Target, a DUF945 domain-containing protein from Pseudoalteromonas (possibly one domain of it): MNKSTLAVAVVVLAGAGYVGANYYVNEQVKQEITKQIENFEQDSGLTVSFANSSVDLFTRGVEITDLTISQVDENIPIFTIEKLNIVGYEQDKISPYTELDLVGLKLAKEAEEFTQGMSPELVNATYHLNTSLAYDEASGASEFTFASSAEGIAKSSFNAALGNSKALMDASLAASKIQSDTPNLEQELQVQSQMMAAMQSLELKSLAVNIDNAGSLPQLLESEIAQQGMSKADFQAIVAQQLQMMMLPAEIQTAVNDFANGMESLSISVSIPQSQSMMALGQQLSMAMAQNPETLSELIEINASGK

Starting design, a 73-residue minibinder: MGKLQRLLKRHREAMRELKRFIDREVEEFVQKHAPDDEEFRKVAEFLGSKVHEAIKLITLGALLHFYFGYGHN

Co-folded model of the target and the binder:
Amino acid sequence: MNKSTLAVAVVVLAGAGYVGANYYVNEQVKQEITKQIENFEQDSGLTVSFANSSVDLFTRGVEITDLTISQVDENIPIFTIEKLNIVGYEQDKISPYTELDLVGLKLAKEAEEFTQGMSPELVNATYHLNTSLAYDEASGASEFTFASSAEGIAKSSFNAALGNSKALMDASLAASKIQSDTPNLEQELQVQSQMMAAMQSLELKSLAVNIDNAGSLPQLLESEIAQQGMSKADFQAIVAQQLQMMMLPAEIQTAVNDFANGMESLSISVSIPQSQSMMALGQQLSMAMAQNPETLSELIEINASGK
Amino acid sequence: MGKLQRLLKRHREAMRELKRFIDREVEEFVQKHAPDDEEFRKVAEFLGSKVHEAIKLITLGALLHFYFGYGHN
């Protein structure tokens, strides 16, 4: 993912800077959406306009349509979004399910400065982005997902199932409630301590990454390889060398190499059956890889395929 | 500085402190189990780096979800 594409995704998530799903009437929601947009514009140096907004009180969802994000000084459009859906956000408590869905993102023709180095197919593509966070308070389990697609080109997704995540949810809520520009040292130290403790205790139950061709992914990848003066065989050799240097498990290396050849799909999933912190898992994996490689299958289960 | 920028700055600071913690834990772990084994050190440092990156991604994702839910109050 190039730097400009990542920046756009971050700006869109923040630019949706949504007023919580607890708003109860369209006029009050418009006022709060406007306020959040103004805060985002202040934070980013961008301007945001939109055609309409609406609220679904049953689902706690908000829909904003026909957004345009522009540079503040020149009012030069950077991108447009057909629809932004925000579901399940709470103002003062941990939501059991939150989702942000961005439909129909397109880079503006005027945004040539931000599209330099991108292939014309990617510049003209329509993108969709989705992220969700599910949290079960009783068990402390949570699931984070992120999915993106470029219509007619490719889809990708990332999923993480987590355990012992209450500390992370509490720390995240506490951090989000800090509203003062003037630092309160005691509050700041408390939130920092909470976040550190949460990070050290977080458990990973599973991780999954998927990439799928949705039409022209192979043609796009082959074009990029050719632009670098390489053959496909040269590219595949470089990929294989990099995978060996990264000490990745053989199943993952095979899957990635197969994907580099077929350019159709990549699926990697890892399951961790025992409850433990990510720090403890890393140490156990280190011991197993160095001393007891037969025990690796007790620590992680890997399923990987590529084509 | 806006609220989102302050939140991202705090996250960067926390991740920097976590990196120092992880680096200490990896060094102590290597010294305890295999101080002269270069391959073990490489594996332990690699996995420590990946734990740090995974925690960074996951916790940033969670923090942004809460920002959108609370950022207007």
């Amino acid at each position: 993912m190039n730097k400009s594409t990542l920046a756009v995704a971050v700006v869109v998530l923040a630019g949706a800077g949504y007023v919580g799903a607890n708003y109860y009437v369209n006029e009050q929601v418009k006022q709060e959406i406007t306020k959040q947009i103004e805060n985002f514009e202040q934070d980013s140096g961008l301007t945001v306009s939109f055609a309409n907004s609406s609220v679904d009180l049953f689902t706690r969802g908000v829909e904003i349509t026909d957004l345009t994000i522009s540079q503040v000084d020149e009012n030069i459009p950077i991108f447009t979004i057909e629809k932004l859906n925000i579901v399940g956000y709470e103002q003062d408590k941990i939501s059991p399910y939150t989702e942000l869905d961005l439909v129909g993102l397109k880079l503006a023709k005027e945004a040539e400065e931000f599209t330099q180095g991108m292939s014309p197919e990617l510049v003209n593509a329509t993108y969709h982005l989705n992220t969700s966070l599910a949290y079960d308070e009783a068990s402390g389990a949570s699931e984070f997902t992120f999915a993106s697609s470029a219509e007619g080109i490719a889809k990708s997704s990332f999923n993480a199932a987590l355990g012992n995540s209450k500390a992370l949810m509490d720390a995240s809520l506490a951090a989000s409630k800090i509203q003062s520009d003037t630092p309160n040292l005691e509050q700041e130290l408390q939130v920092q301590s909470q976040m550190m403790a949460a990070m050290q205790s977080l458990e990973l139950k599973s991780l999954a990454v998927n990439i799928d061709n949705a039409g022209s992914l192979p043609q796009l990848l082959e074009s990029e390889i050719a632009q670098q003066g390489m053959s496909k065989a040269d590219f595949q050799a470089i990929v294989a060398q990099q995978l060996q240097m990264m000490m990745l498990p053989a199943e993952i290396q095979t899957a990635v190499n197969d994907f580099a050849n077929g350019m159709e799909s990549l699926s990697i999933s890892v399951s961790i059956p025992q409850s433990q912190s990510m720090m403890a898992l890393g140490q156990q994996l280190s011991m197993a890889m160095a001393q007891n490689p037969e025990t690796l299958s007790e620590l992680i289960e890997i399923n990987a395929s590529g084509k | 500085m806006g609220k989102l920028q302050r939140l991202l700055k705090r996250h960067r600071e926390a991740m920097r402190e976590l990196k120092r913690f992880i680096d200490r834990e990896v060094e102590e772990f290597v010294q305890k189990h295999a101080p002269d084994d270069e391959e073990f050190r490489k594996v332990a440092e690699f996995l420590g780096s990946k734990v740090h990156e995974a925690i960074k991604l996951i916790t940033l994702g969670a923090l942004l979800h809460f920002y959108f839910g609370y950022g207007h109050n």

The site combines methionine-rich target helices, including Met196, Met199, Met278 and Met279, with strands bearing Phe144, Phe158 and Leu162. The binder lays two helices against it, the second reaching the strands.

All structures and changes in binding here are computed, not measured. Each mutant is built on and compared with the reference, the best design up to that point. Swapped residues are always the binder's.

## Mutant 1: A14L + F66S

Ala14 rests against target Met199, and Phe66 sits among target Ile94, Met169, Ser172 and Leu173. The mutant is expected to be a weaker binder. Leu14 adds target Gln192, Met195 and Met196, but Ser66 keeps only Ser172. Stripping the ring from a greasy pocket probably costs more than the leucine adds, though neither swap is tested alone.

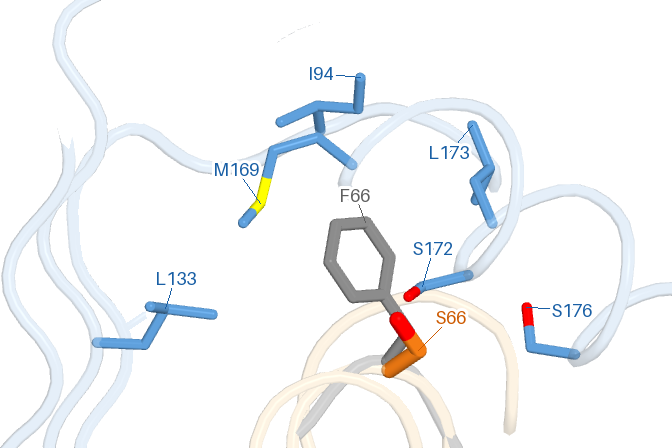
F66S near target Ile94, Met169, Ser172 and Leu173, with the old side chain gray, the new one orange and target residues blue. Here and below, any dashes link polar atoms that lie close in one sampled model; the description keeps to bonds found in a majority of the models.

## Mutant 2: F21K + I58A

Phe21 lies against target Gln200, while Ile58 meets target Ala160 and Leu162. A weaker binder is expected. Lys21 still reaches Gln200, but Ala58 only grazes its surroundings, and binder Leu57 loses target Phe158. Lost nonpolar bulk at either position could be responsible.

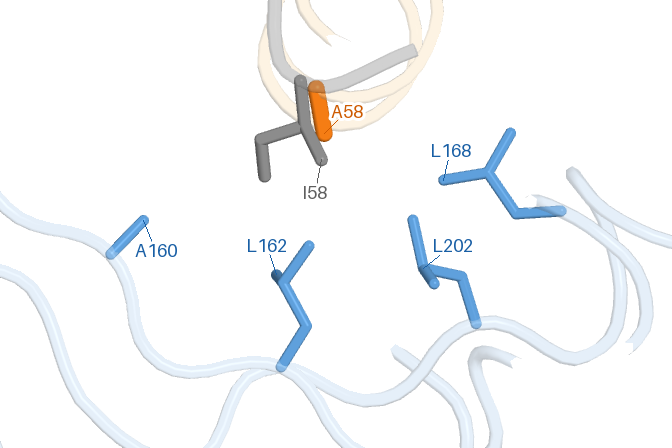
I58A with target Ala160, Leu162, Leu168 and Leu202.

## Mutant 3: H33F

His33, in the first helix, touches target Met287. With this swap, the design is expected to bind more weakly. Phe33 retains Met287 and adds target Gln291, so the contacts do not explain the loss.

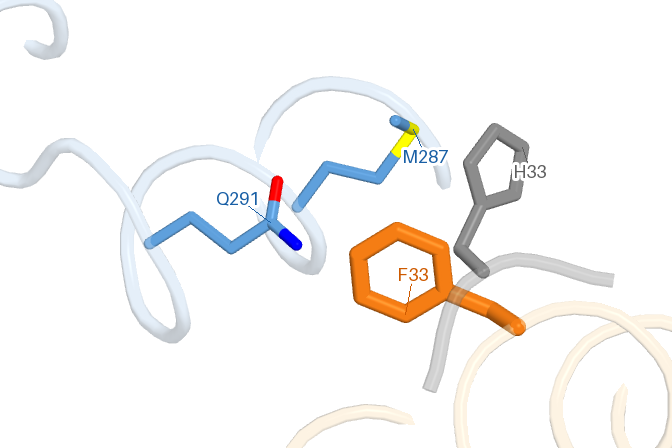
H33F beside target Met287 and Gln291.

## Mutant 4: Q5E

Gln5, near the binder's N-terminus, leans on target Asp43. Predicted binding is about the same. Glu5 has no lasting target contact, as might be expected of an acid near an aspartate, and the original contact seems to matter little.

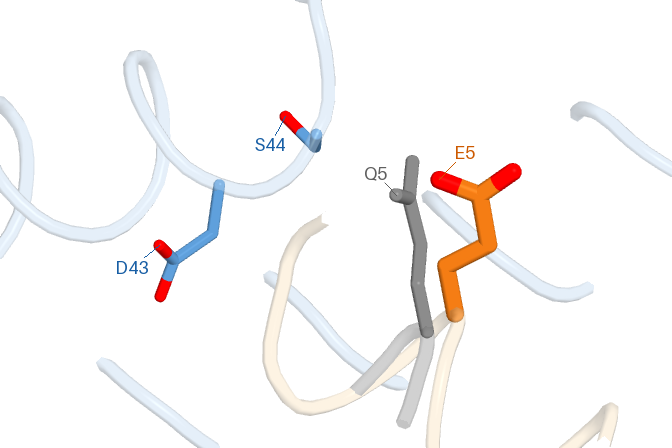
Q5E near target Asp43 and Ser44.

## Mutant 5: H72T + N73S

In the binder's tail, His72 touches target Gln36 and Asn73 hydrogen-bonds to target Gln91. The pair is expected to make little difference. Thr72 just brushes target Ser176 and Lys177, and Ser73 target Lys35. The tail is probably too mobile to anchor anything.

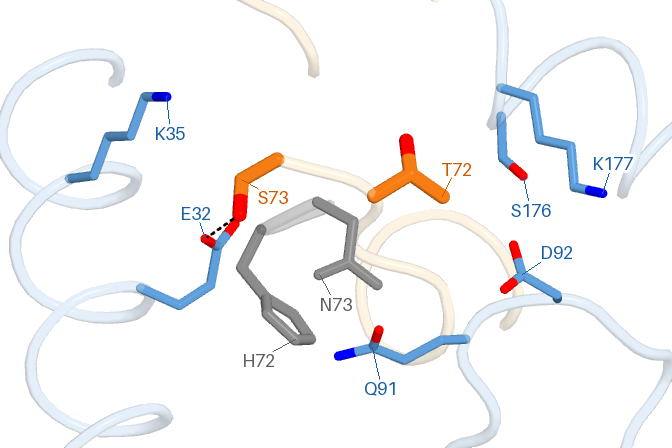
H72T + N73S near target Lys35, Gln91, Ser176 and Lys177, with the old binder overlaid on the new pose.

## Mutant 6: E13A + F66L

Glu13 hardly reaches target Gln192, whereas Phe66 occupies the pocket of target Ile94, Met169, Ser172 and Leu173. This combination is expected to be a weaker binder. Ala13 stays peripheral, Leu66 loses Leu173, and binder Ala62 loses target Leu168. Together with mutant 1, this suggests that the pocket prefers a full ring, although both tests include a second swap.

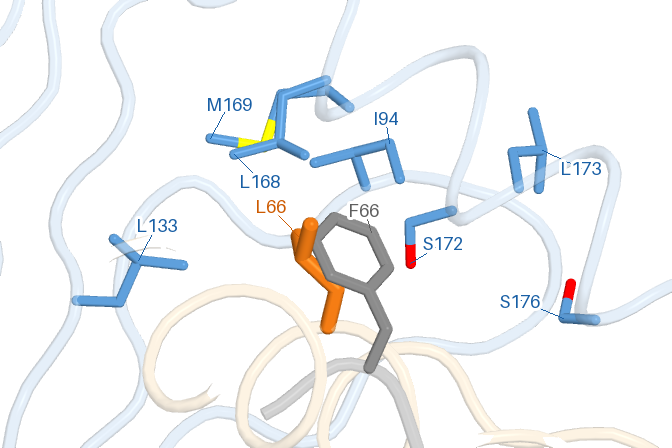
F66L among target Ile94, Met169, Ser172 and Leu173.

## Mutant 7: E17D + L63M

Glu17 lies along target Met196, and Leu63 touches target Ser172 and Met195. The mutant is expected to be neither stronger nor weaker. Asp17 keeps Met196, and Met63 keeps Met195 but lets go of Ser172. Each swap preserves its side chain's character, which may be enough here.

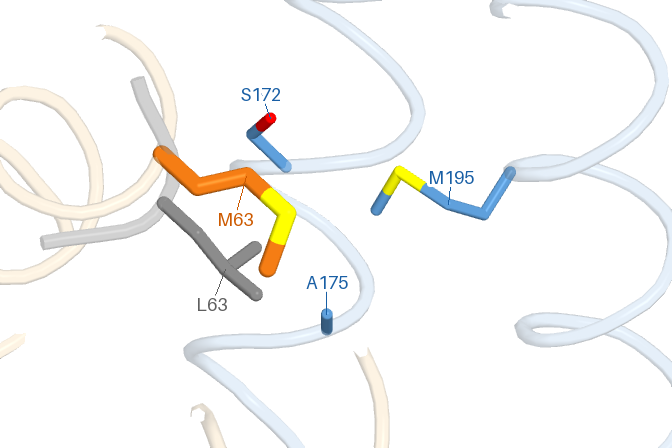
L63M with target Ser172, Ala175 and Met195.

## Mutant 8: I55Y

Ile55, in the second helix, sits between target Met199 and Met278. The result is expected to be a far weaker binder. The complex cannot be modelled with confidence, so the new contacts are unknown. A long, rigid ring with a polar tip plausibly cannot fit this nonpolar space.

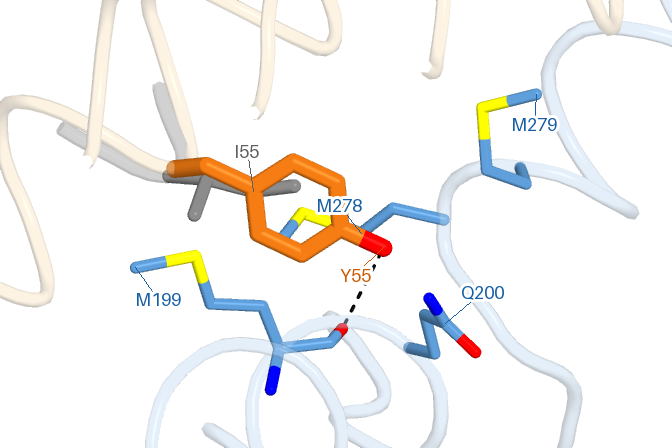
I55Y near target Met199, Gln200, Met278 and Met279.

## Mutant 9: Q5K

The reference has Gln5 against target Asp43. Expected binding is essentially unchanged. Lys5 makes only glancing contact with Asp43, despite the opposite charge. Since neither charge shifts the outcome, this position probably contributes little.

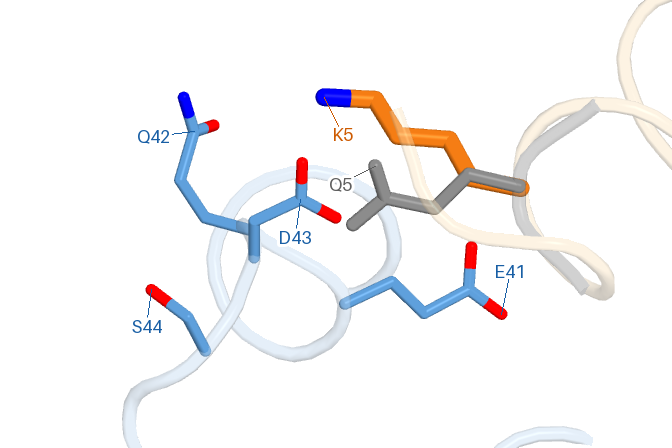
Q5K near target Glu41, Gln42, Asp43 and Ser44.

## Mutant 10: V51L

Val51 nestles against target Met278 and Met279. The swap is expected to give a weaker binder. Leu51 touches the same methionines, while binder Leu63, farther along the helix, loses target Ser172. The longer side chain may nudge the helix out of its seat.

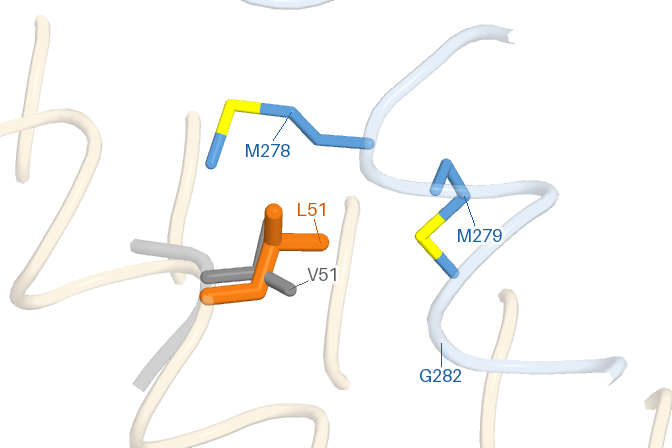
V51L against target Met278, Met279 and Gly282.

## Mutant 11: F21Y

The ring of Phe21 rests on target Gln200. This mutant is expected to be a stronger binder and becomes the reference. Tyr21 lies on the same glutamine without a new hydrogen bond, so the contacts offer no clear explanation. A large ring with a hydroxyl may suit this partly polar spot.

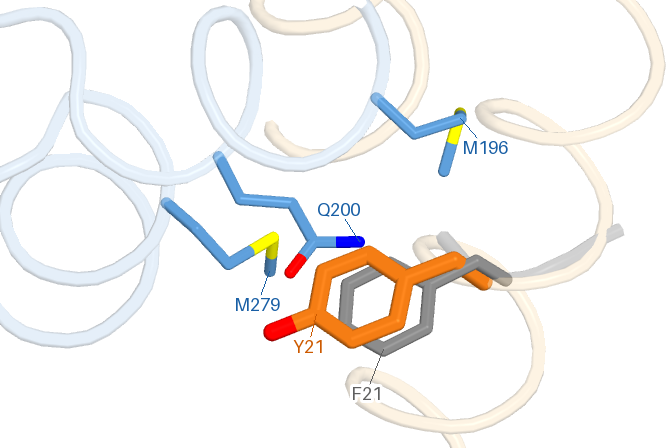
F21Y with target Met196, Gln200 and Met279.

## Mutant 12: F68L

In the current reference, Phe68 touches target Leu13, Ala14, Gly17 and Leu100, and forms a backbone hydrogen bond with target Tyr89. No real change in binding is expected. Leu68 settles against target Val11, Tyr89 and Leu100, suggesting that this patch accepts more than one hydrophobic shape.

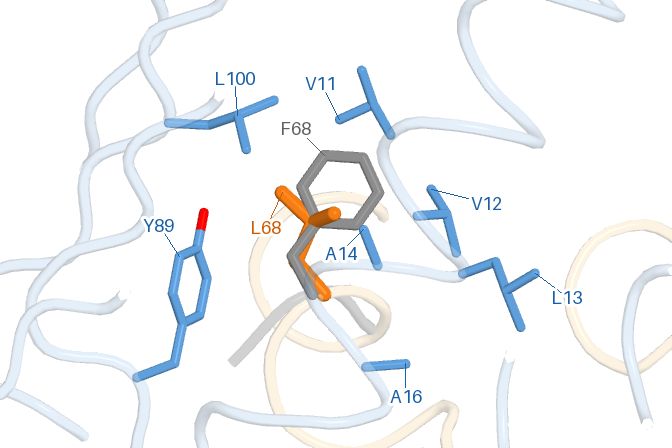
F68L near target Val11, Leu13, Tyr89 and Leu100.

## Mutant 13: L18V + I55L

Leu18 covers target Met196 and Met199, and Ile55 bridges target Met199 and Met278. Together the swaps are expected to weaken binding. Both new residues keep those partners, so the cause may be a subtler matter of fit. Valine is shorter than leucine and less suited to a helix, and Leu55 branches differently from isoleucine. Either could be at fault.

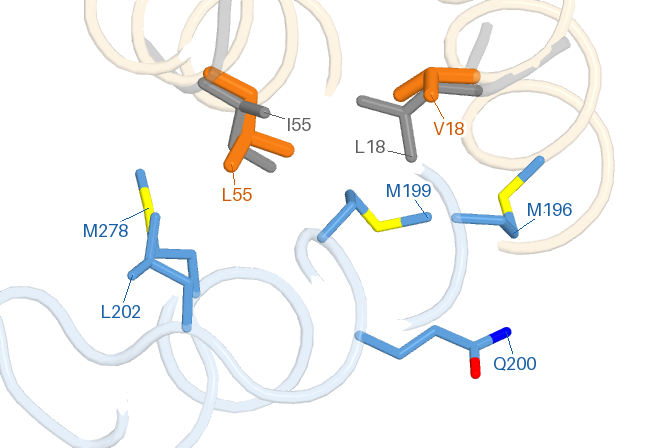
L18V + I55L among target Met196, Met199, Leu202 and Met278.

## Mutant 14: E13Q + Y21H

Glu13 skims target Gln192, and Tyr21 lies against target Gln200. The expectation is a weaker binder. Gln13 remains marginal, while His21 gains a hydrogen bond to Gln200 and a contact with target Met279. These gains do not account for the result. The smaller, more polar ring may be the drawback, but it is not tested alone.

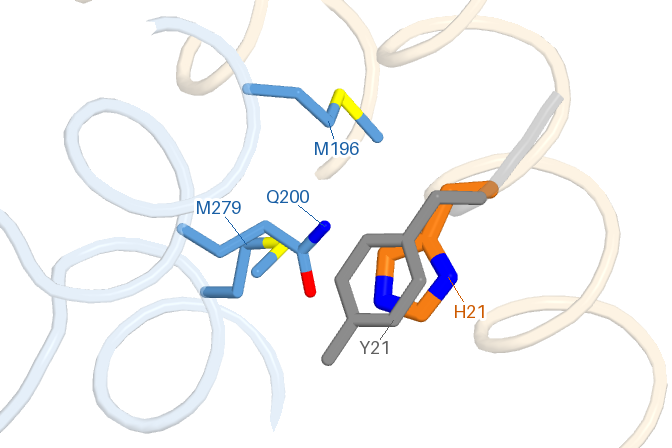
Y21H with target Met196, Gln200 and Met279.

## Mutant 15: E13D + F29R

Glu13 is at the fringe of target Gln192, while Phe29 spreads across target Gln283, Ser286 and Met287. The mutant is expected to bind about as well as the reference. The binder shifts its pose, however: Arg29 now meets target Met246, and Asp13 has no consistent partner. New contacts, including a salt bridge from binder Arg6 to target Glu188, may offset those lost, so Phe29 could still matter in the original pose.

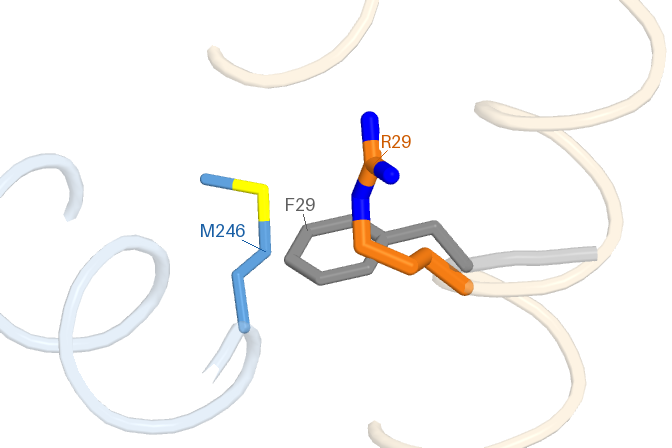
F29R with target Met246, the old binder overlaid on the new pose.

## Mutant 16: A54L

Ala54, in the second helix, scarcely reaches target Met278. A stronger binder is expected, and it takes over as the reference with Tyr21 retained. Leu54 contacts target Phe158, Leu207 and Met278. It likely fills a hydrophobic gap that alanine leaves open.

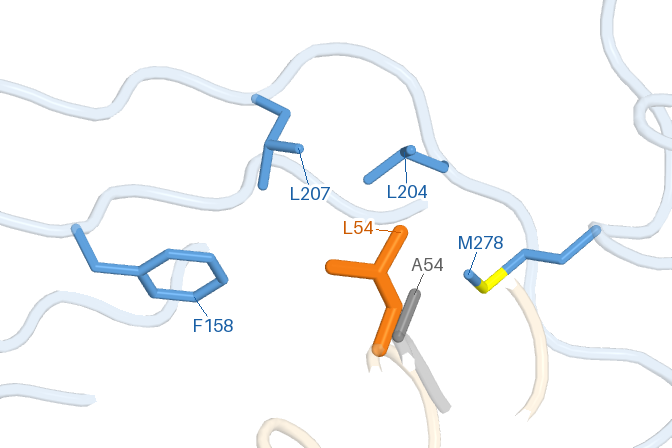
A54L among target Phe158, Leu204, Leu207 and Met278.

## Mutant 17: K3R + A62V

Lys3 touches target Ser176 and Ser180, hydrogen-bonds to the Ser176 backbone, and makes a backbone hydrogen bond with target Asp43. Ala62 touches target Leu168. This mutant is expected to be a stronger binder, and both swaps are carried forward.

Arg3 hydrogen-bonds to the backbone of target Ser176 and Ile178 and lies against target Gln179. Val62 adds target Phe144. Binder His65 gains contacts with target Tyr89 and Glu99, although binder Leu54 loses target Phe158 and Leu207. Arginine's extra hydrogen-bond donors and valine's added bulk could both help, but their effects cannot be separated.

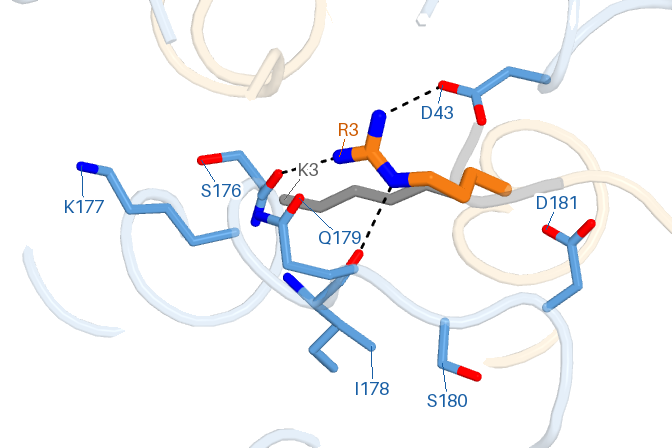
K3R near target Ser176, Ile178, Gln179 and Ser180.

## The resulting design

The best design overall carries K3R + F21Y + A54L + A62V. It is expected to be a far stronger binder than the start, and its interface is modelled with confidence.

Final sequence: MGRLQRLLKRHREAMRELKRYIDREVEEFVQKHAPDDEEFRKVAEFLGSKVHELIKLITLGVLLHFYFGYGHN

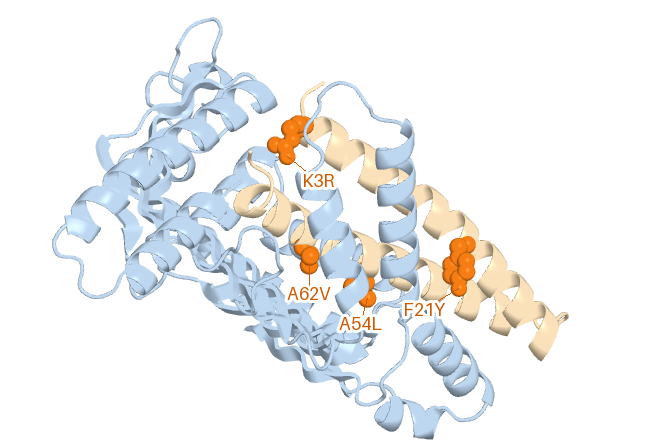
The final complex, with the target pale blue, the binder pale orange and side chains that differ from the start as orange spheres.

## What this target wants

The predictions favor closely fitted nonpolar side chains against the target's methionines: binder Leu18, Val51 and Ile55, with leucine replacing alanine at 54. Toward the target strands they favor Ile58, Val62 and Phe66, though that evidence comes from paired swaps. Binder His65 hydrogen-bonds to target Thr98 and Thr131 at both the start and the end, but is never varied.

At more polar spots, they favor tyrosine at binder position 21, against target Gln200, and possibly arginine at 3, against the target backbone at Ser176 and Ile178. Binder positions 5, 17, 63, 68, 72 and 73 appear to tolerate the replacements tried.

The predictions argue most strongly against tyrosine at binder position 55. They also disfavor leucine at 51, phenylalanine at 33 and, less certainly, smaller side chains at 18, 21, 58 and 66. Added hydrophobic bulk seems to pay where there is a gap to fill, and extra contacts alone do not ensure stronger predicted binding.